# Design review: an antibody Fv against an ArsR family regulator

The target is an ArsR family transcriptional regulator from Pseudomonadota, possibly a single domain of the protein.

Target sequence: MAIPLPAEGQPAVIKTDETFESAAELFRVMSAPMRLKIINCLCDGEKNVSYLLTRVHTTQPNMSQHLNTLYQAGLVAKRREGVQIFYRIADQRIVAICEAVCHDIAAKAAS

Starting Fv: VH: QVQLVQSGAEVKKPGASVKVSCKAFGYTFTDFSMHWVRQAPGQGLEWVGWIMPNDGHTTYAQKFQGRVTMTRDTSISTAYMELSRLRSDDTAVYYCARALNDDGQLGIWGQGTMVTVSS VL: DIQMTQSPSSVSASVGDRVTIACRASESINNFLNWYQQRPGKAPQLLIYAASNLQSGVPSRFSGSGSGTDFTLTINSLQPEDFATYYCQQSYYLPLTFGGGTKLEIK

Structure prediction before any mutation:
């Protein structure tokens, strides 16, 4: 069993080395500021690369690299439409993490 | 035309492993994700996981994590699913299914492989 | 995981009838809802993708509607070849999850 970031109120379960390795990989993939910005943009639905580039200031090759890192980790899914690729969050755990972090950042900025 | 052909039926004892193959025809094998879905007799459909054949990365349903391995051989356009430590409740028809342009839309299905686990 | 609840679990209807099958997701999946038909002894076949788009080769008597959490498959003017089990499936989150199925029996 892969143990993701804990859901609120989840009791402890028996954990293995594979459990900790999977959790560490999730945290590693989420630990880049650029990838957190991308995740934040995807919290409310799918977006294509053009949209993400208008919100996250970086080059297209760098954006594509980060999106592929998220995709290979199973954290986003994609849909091709002609020459465009739309990405969406595919892992429910990171929606909760993104909302918690985004709310804290927004609350601090408003103060 | 576009078609997925699976290996034949298997009968296994509890504790054994099974490896099912799925050969793709009529399209570029590495362009689309390949999924595995099972159906116990008289029951509904259950997603097991998927593989992206171009780079081999996989995602498995949590229930199968640690018991399933999905692989592919791009030189013969074939995907594989291996399920280990079989139990009687693993008795099912196992389908491979190719996604459309959206990774979650399962547009092309193999004929299914019956795996029977009995003591 | 997203729970998909399908109703009814079975329905009997006559040729020419209009049949409606409901599917509910445990949380919003936008329009990422697909419908499959499975005839006895056969693999499933995709009927409708993205809630309302007919797959190539699917007769126009099939239609889908809904978004968010509530979705409907409608078969207008039921034909003898339509007896099968129908499944909804969400494709927004992994794991992909299916409804429990609706068995359509023709009187």
């Amino acid at each position: 069993m892969a143990i993701p970031l804990p859901a609120e109120g989840q009791p402890a379960v028996i954990k293995t080395d594979e459990t900790f390795e999977s959790a560490a990989e999730l945290f590693r993939v989420m630990s880049a500021p650029m990838r957190l910005k991308i995740i934040n943009c995807l919290c409310d639905g799918e977006k294509n690369v053009s949209y993400l580039l208008t919100r996250v200031h970086t080059t297209q090759p760098n954006m594509s690299q980060h999106l592929n890192t998220l995709y290979q980790a199973g954290l986003v899914a994609k849909r091709r439409e002609g020459v465009q690729i739309f990405y969406r969050i595919a892992d429910q755990r990171i929606v909760a993490i993104c909302e918690a972090v985004c709310h804290d950042i927004a609350a601090k900025a408003a103060s | 035309q576009v078609q997925l052909v699976q290996s034949g039926a298997e009968v296994k004892k509890p504790g054994a492993s099974v490896k099912v193959s799925c050969k793709a025809f009529g399209y570029t094998f590495t362009d689309f994700s390949m999924h595995w879905v099972r159906q116990a007799p008289g029951q509904g459909l259950e997603w097991v996981g998927w593989i992206m054949p171009n780079d081999g990365h996989t995602t498995y349903a949590q229930k199968f994590q640690g018991r399933v391995t999905m692989t592919r051989d791009t030189s013969i356009s074939t995907a594989y699913m291996e399920l280990s430590r079989l139990r009687s409740d693993d008795t099912a028809v196992y389908y491979c299914a190719r996604a459309l342009n959206d990774d979650g839309q399962l547009g092309i299905w193999g004929q299914g492989t019956m795996v029977t686990v009995s003591s | 995981d997203i729970q998909m609840t399908q109703s009814p679990s079975s329905v009997s209807a006559s040729v020419g009838d209009r049949v409606t099958i409901a599917c509910r997701a445990s949380e919003s999946i936008n329009n990422f809802l697909n419908w499959y038909q499975q005839r006895p002894g056969k693999a499933p076949q995709l009927l409708i993708y993205a809630a309302s788009n007919l797959q190539s080769g699917v007769p126009s008597r099939f239609s889908g509607s809904g978004s968010g959490t509530d979705f409907t498959l409608t078969i207008n003017s039921l034909q003898p070849e339509d007896f099968a089990t129908y499944y909804c499936q969400q494709s927004y989150y992994l794991p992909l999850t299916f409804g429990g199925g609706t068995k359509l029996e023709i009187k």

The site spans a helical patch around Y71 and Q72, a basic strand surface formed by K78, R79, R80 and R88, and the stretch from I89 to Q92. Target residues have no prefix. Binder residues carry H: or L: for the heavy or light chain, numbered sequentially along each.

All structures, and all judgments of whether an edit strengthens, weakens or preserves binding, are computed rather than measured. Each step modifies the parent, the best design so far.

## Step 1: D to Y at positions H:31 and H:102

H:D31 only grazes R80, while H:D102 lies against R79 and forms a salt bridge with R88. The predicted effect of the two tyrosines is much weaker binding. The variant has no reliable pose. Losing the salt bridge is a plausible cause, though the paired edits cannot be separated.

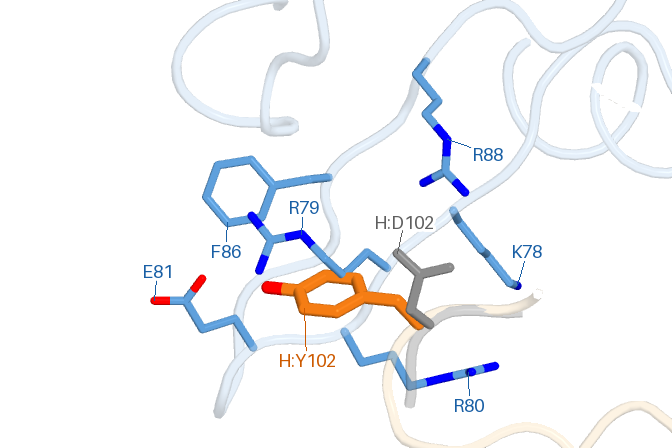
D to Y at position H:102, overlaid on the parent's pose near R79, R80 and R88, with the old side chain gray, the new one orange and target residues blue. The close-ups each come from a single predicted structure, whose polar contacts are dashed; the text goes by what most predictions agree on, which may be fewer bonds.

## Step 2: D to Q at position H:55

H:D55 hydrogen-bonds to Q72. The glutamine variant is predicted to bind about as well, so the parent stays. H:Q55 rests against Q72 instead, and H:M52 replaces H:H57 in contact with Y71. The original hydrogen bond seems dispensable.

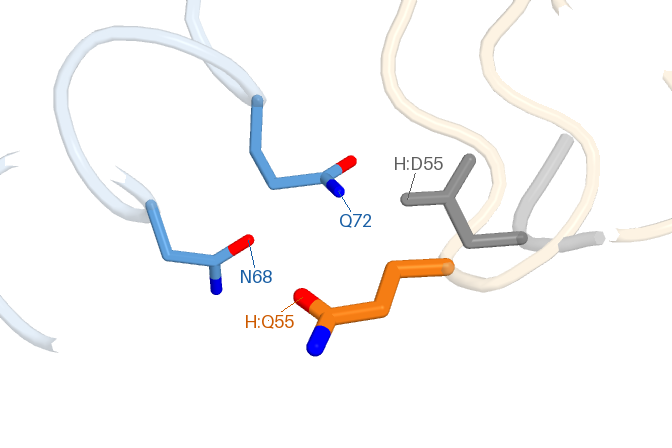
D to Q at position H:55, beside N68 and Q72.

## Step 3: Y to R at position L:93

L:Y93 lies across I89, A90, D91 and Q92. Carrying arginine there, the modelled complex appears far less stable than the parent. No dependable pose emerges, but a flexible, charged chain is probably a poor substitute for a flat ring covering this stretch.

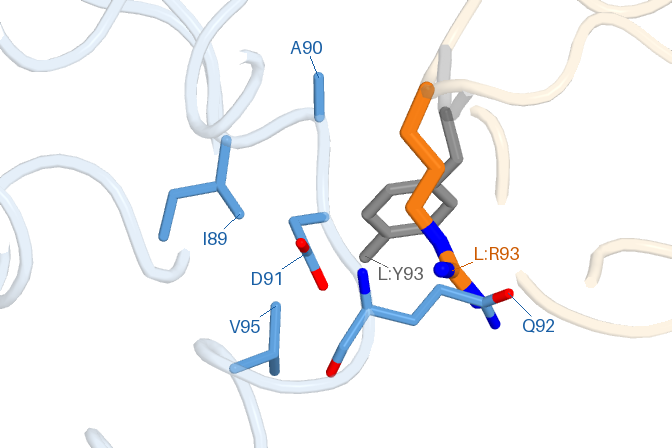
Y to R at position L:93, overlaid on the parent's pose near I89, A90, D91 and Q92.

## Step 4: M to I at position H:52 and D to F at position H:55

H:M52 makes only glancing contact with Y71, and H:D55 hydrogen-bonds to Q72. In silico, affinity improves greatly, and this variant becomes the parent.

H:I52 now packs against Y71 and H:F55 against Q72. H:H57 gains A73 and G74, and H:D103 reaches A77, while H:W50 and H:H57 lose contact with Y71. Nonpolar side chains may cover this helix better, without the cost of stripping water from an aspartate. The credit belongs to the pair.

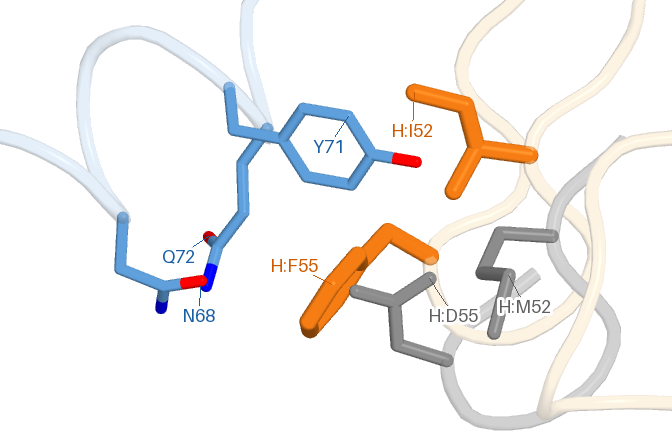
M to I at position H:52 and D to F at position H:55, with N68, Y71 and Q72.

## Step 5: S to G at position L:91

L:S91 hydrogen-bonds to R88 through its backbone. The computed effect on binding is neutral, and the edit is not kept. Glycine preserves that bond, which needs no side chain. Elsewhere, H:F32 meets R80, H:H57 bonds to the Q72 backbone, and the L:Y92 backbone bonds to R88, all without evident benefit.

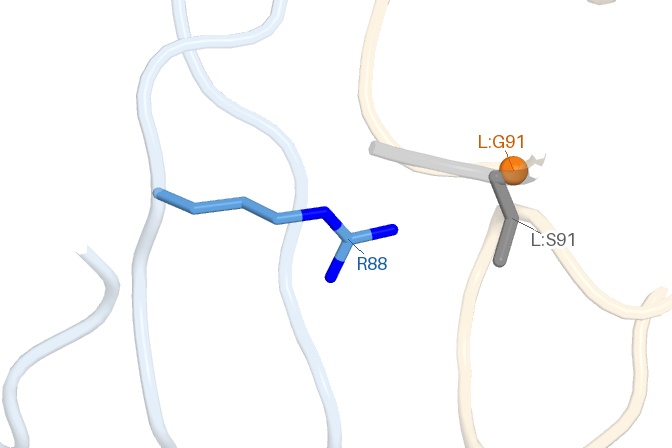
S to G at position L:91, beside R88.

## Step 6: I to W at position H:52

H:I52 sits against Y71. Tryptophan is expected to make binding much weaker. It still touches Y71, but H:H57 loses G74 and H:D103 loses A77. The bulky indole may push neighbouring loops out of their preferred fit.

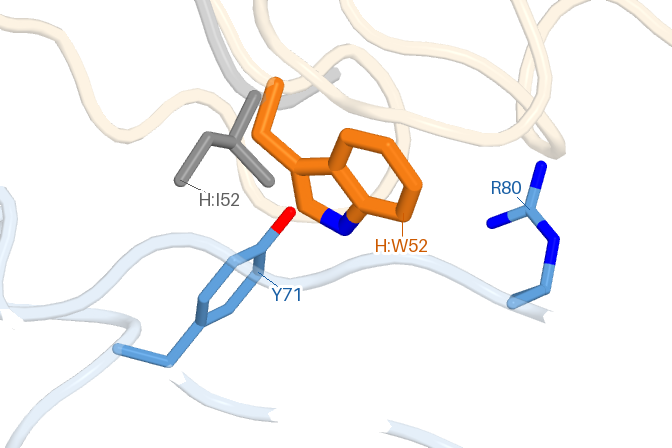
I to W at position H:52, with Y71 and R80.

## Step 7: N to E at position H:101 and F to K at position L:32

H:N101 holds R80 through backbone pairing, a further hydrogen bond and packing. L:F32 rests on E46 and R88. The prediction for this variant is that it binds worse than the parent.

H:E101 keeps the backbone pairing and packing and forms a salt bridge with R80. L:K32 bridges to E46 and still touches R88, but brings positive charge close to R79 and R88. That repulsion may outweigh the new salt bridges, although either edit could be responsible.

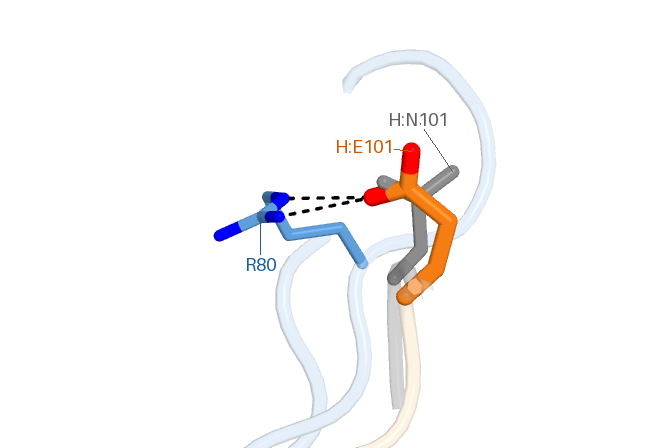
N to E at position H:101, beside R80.

## Step 8: N to D at position L:30 and Y to N at position L:93

L:N30 has no consistent target contact, while L:Y93 covers I89, A90 and Q92. With both edits, the modelled complex looks far less stable, and its pose is uncertain. Loss of the ring is the likelier cause given step 3, but L:D30 may contribute.

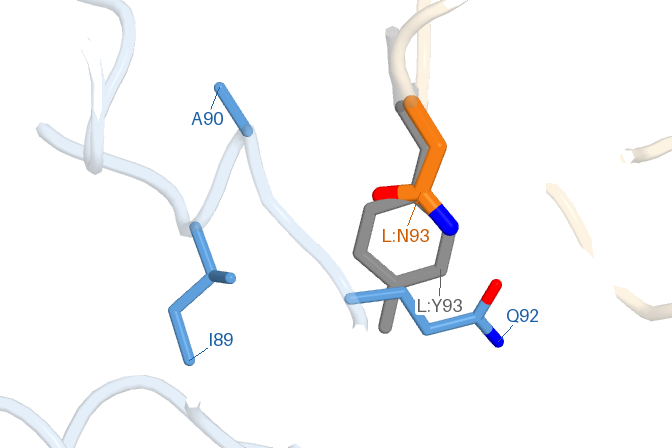
Y to N at position L:93, overlaid on the parent's pose near I89, A90 and Q92.

## Step 9: I to V at position H:52 and Y to D at position L:93

H:I52 contacts Y71, and L:Y93 contacts I89, A90 and Q92. Computed affinity falls far below the parent's, with no trustworthy pose to inspect. Both edits shrink a packing side chain, so lost coverage at either patch could be involved.

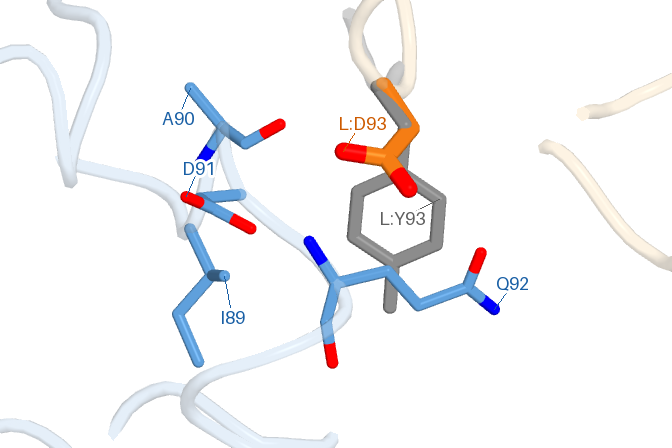
Y to D at position L:93, overlaid on the parent's pose near I89, A90, D91 and Q92.

## Step 10: D to Y at position H:103

H:D103 hydrogen-bonds to Y71, packs against Y71 and A77, and engages the K78 backbone through both its main chain and its side chain. The predicted effect is strongly unfavorable for binding. The variant cannot be placed with confidence. Tyrosine is probably too large to reproduce this compact polar network.

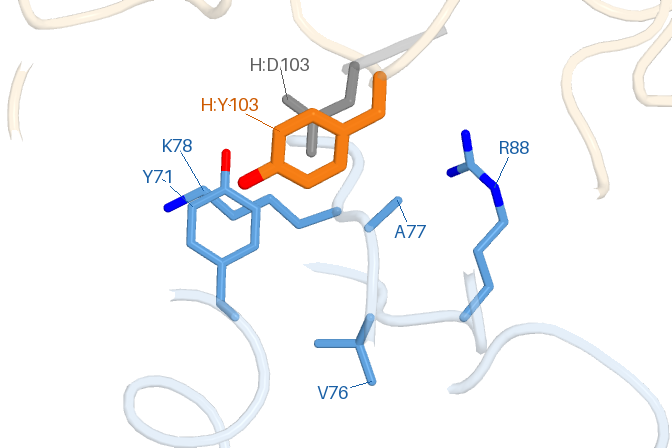
D to Y at position H:103, overlaid on the parent's pose near Y71, A77 and K78.

## Step 11: G to F at position H:104

H:G104 just brushes R88. The expected effect of phenylalanine is stronger binding, and the edit joins the parent.

The ring settles against A77 and A90, whose small methyl side chains plausibly leave a nonpolar space that glycine cannot fill. This apparently outweighs the loss of hydrogen bonds from the H:D31 backbone to R80 and from L:E27 to Q92, and of L:L94 packing against A90.

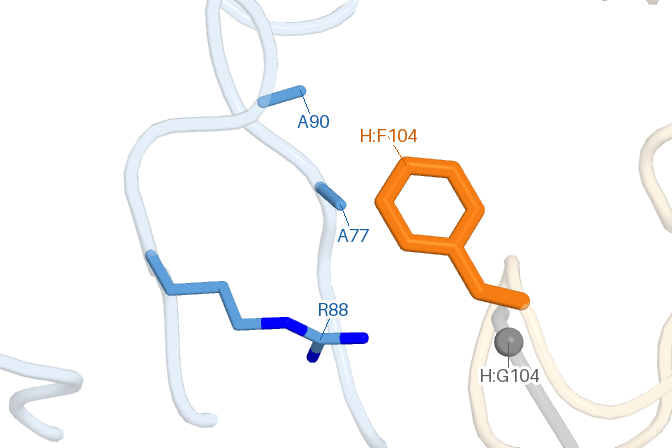
G to F at position H:104, with A77, R88 and A90.

## Step 12: D to E at position H:102

H:D102 lies against R79 and pairs with the charge of R88. The glutamate variant is predicted to bind far worse. Both interactions survive, and only the contact between L:Y93 and A90 disappears. The extra methylene may strain the fit, but the contacts do not explain so large a drop.

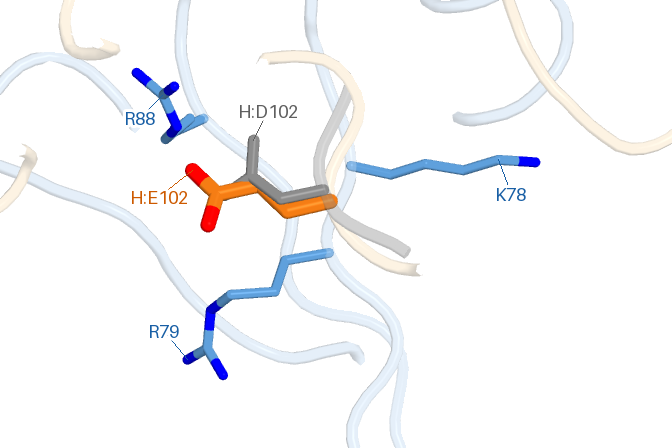
D to E at position H:102, with K78, R79 and R88.

## Step 13: S to G at position L:91

In the present parent, the L:S91 backbone still bonds to R88. Carrying glycine, the modelled complex appears about equally stable, and serine is retained. The bond persists, and the H:D31 backbone regains its bond to R80. As in step 5, the serine side chain seems to add little.

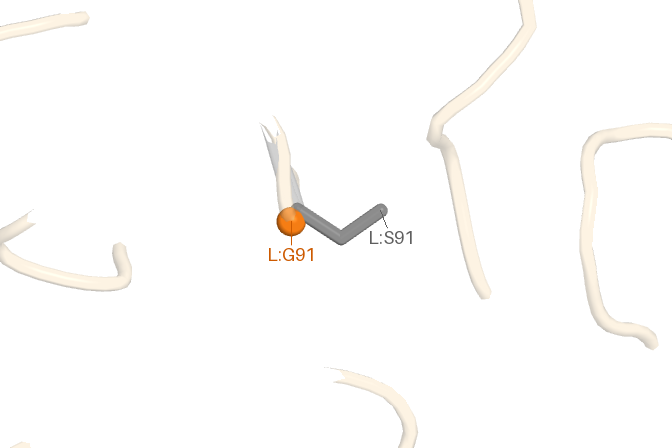
S to G at position L:91.

## Step 14: D to Q at position H:102

This edit puts an amide in place of the acid that touches R79 and bridges to R88. In silico, affinity declines sharply, and no reliable pose is found. Glutamine is both neutral and longer than aspartate, and either difference could matter.

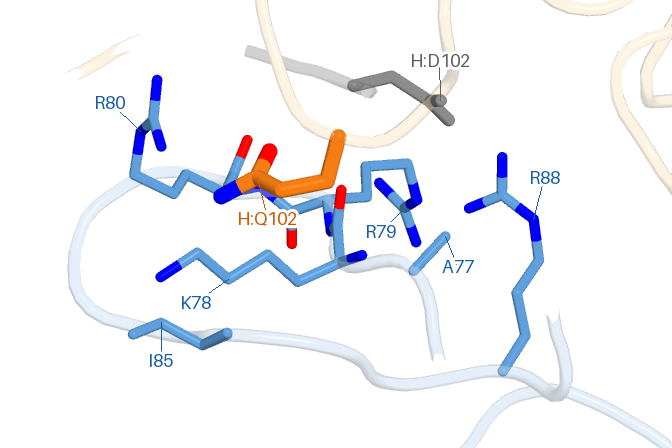
D to Q at position H:102, overlaid on the parent's pose near K78, R79, R80 and R88.

## Step 15: F to H at position H:55 and F to W at position H:104

H:F55 rests on Q72, and H:F104 on A77 and A90. Together, the edits are computed to be highly unfavorable for binding, leaving the pose unresolved. Histidine may pack less well, or tryptophan may overfill the space by the alanines; neither is tested alone.

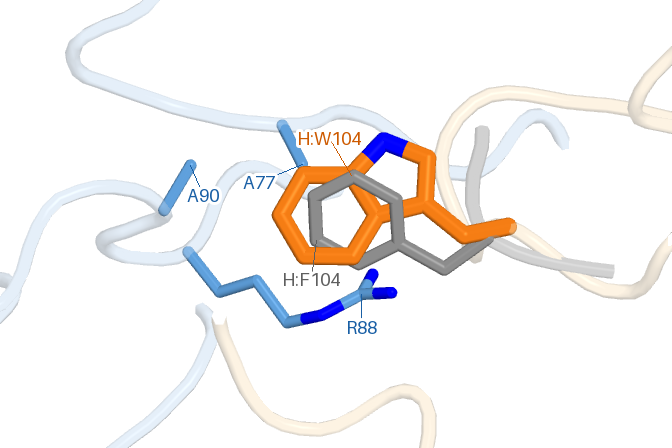
F to W at position H:104, overlaid on the parent's pose near A77, R88 and A90.

## Step 16: Y to E at position L:93

In this parent, L:Y93 touches A90 and Q92. Glutamate is expected to weaken binding greatly, and it yields no credible pose. Since arginine also fares badly, losing the aromatic surface or introducing any charge is a likelier explanation than the sign of that charge.

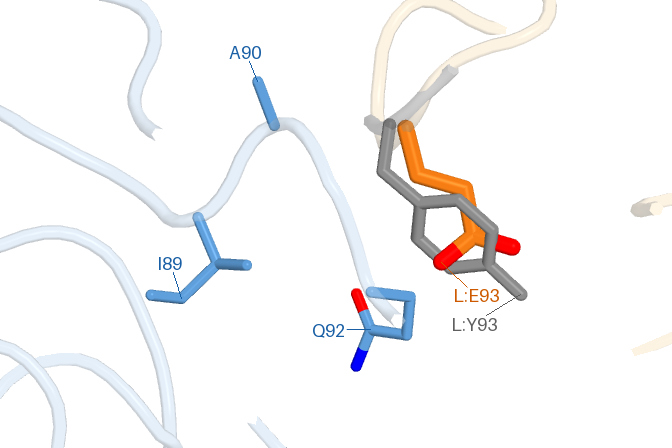
Y to E at position L:93, overlaid on the parent's pose near I89, A90 and Q92.

## Step 17: D to N at position H:102

Asparagine closely matches the shape of H:D102, which meets R79 and forms the R88 salt bridge. The variant is predicted to bind far worse, and its placement is uncertain. Read alongside glutamate and glutamine, this suggests that the position needs both negative charge and short reach.

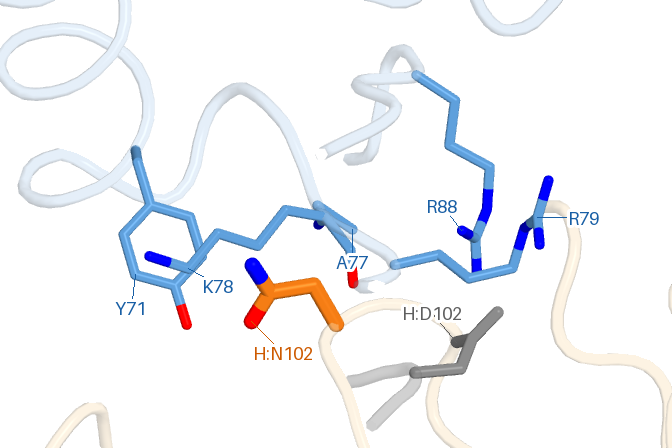
D to N at position H:102, overlaid on the parent's pose near K78, R79 and R88.

## Step 18: Q to I at position H:105

H:Q105 has no persistent contact with the target. Carrying isoleucine, the modelled complex appears more stable, and the edit is kept. H:I105 makes no steady contact either, though L:L94 regains its packing against A90. Direct contacts do not explain the gain, which may come from better support for the CDR-H3 loop.

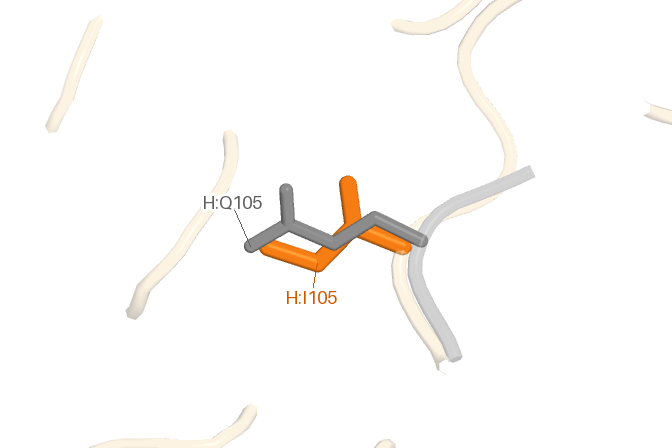
Q to I at position H:105.

## The resulting design and what the target favors

The best design combines M to I at position H:52, D to F at position H:55, G to F at position H:104 and Q to I at position H:105. It is predicted to bind far better than the start, with a confidently modelled interface.

Final Fv: VH: QVQLVQSGAEVKKPGASVKVSCKAFGYTFTDFSMHWVRQAPGQGLEWVGWIIPNFGHTTYAQKFQGRVTMTRDTSISTAYMELSRLRSDDTAVYYCARALNDDFILGIWGQGTMVTVSS VL: DIQMTQSPSSVSASVGDRVTIACRASESINNFLNWYQQRPGKAPQLLIYAASNLQSGVPSRFSGSGSGTDFTLTINSLQPEDFATYYCQQSYYLPLTFGGGTKLEIK

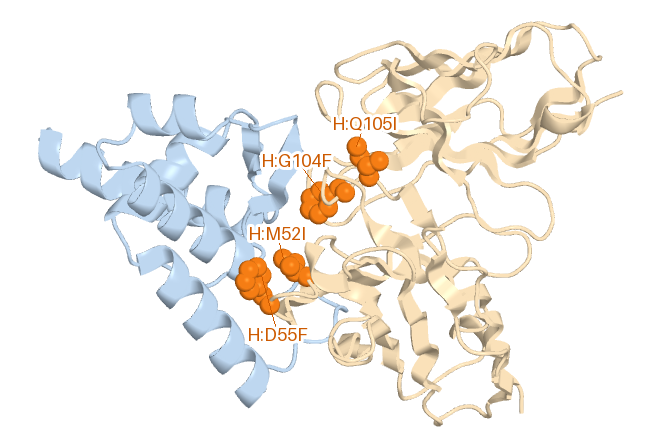
The whole final complex, with the target pale blue, the binder pale orange and side chains that differ from the start as orange spheres.

The predictions favor a precise polar centre along the basic strands. H:N101 and H:D103 pair with the backbones of R80 and K78, H:D103 also bonds to Y71, and H:D102 bridges to R88. Aspartate is preferred at H:102 over every alternative tried, and at H:103 over tyrosine.

Around that centre, they favor nonpolar packing of the appropriate size: H:I52 and H:F55 on the Y71 and Q72 patch, H:F104 over A77 and A90, and the L:Y93 ring against A90 and Q92. Isoleucine at H:105 appears to help indirectly, while L:91 works through its backbone and accepts serine or glycine.

They argue against tryptophan at H:52 and charged replacements at L:93. On the weaker evidence of paired edits, they also discourage tryptophan at H:104 and lysine at L:32, near the target's arginines. An added salt bridge or hydrogen bond does not by itself signal better predicted binding at this site.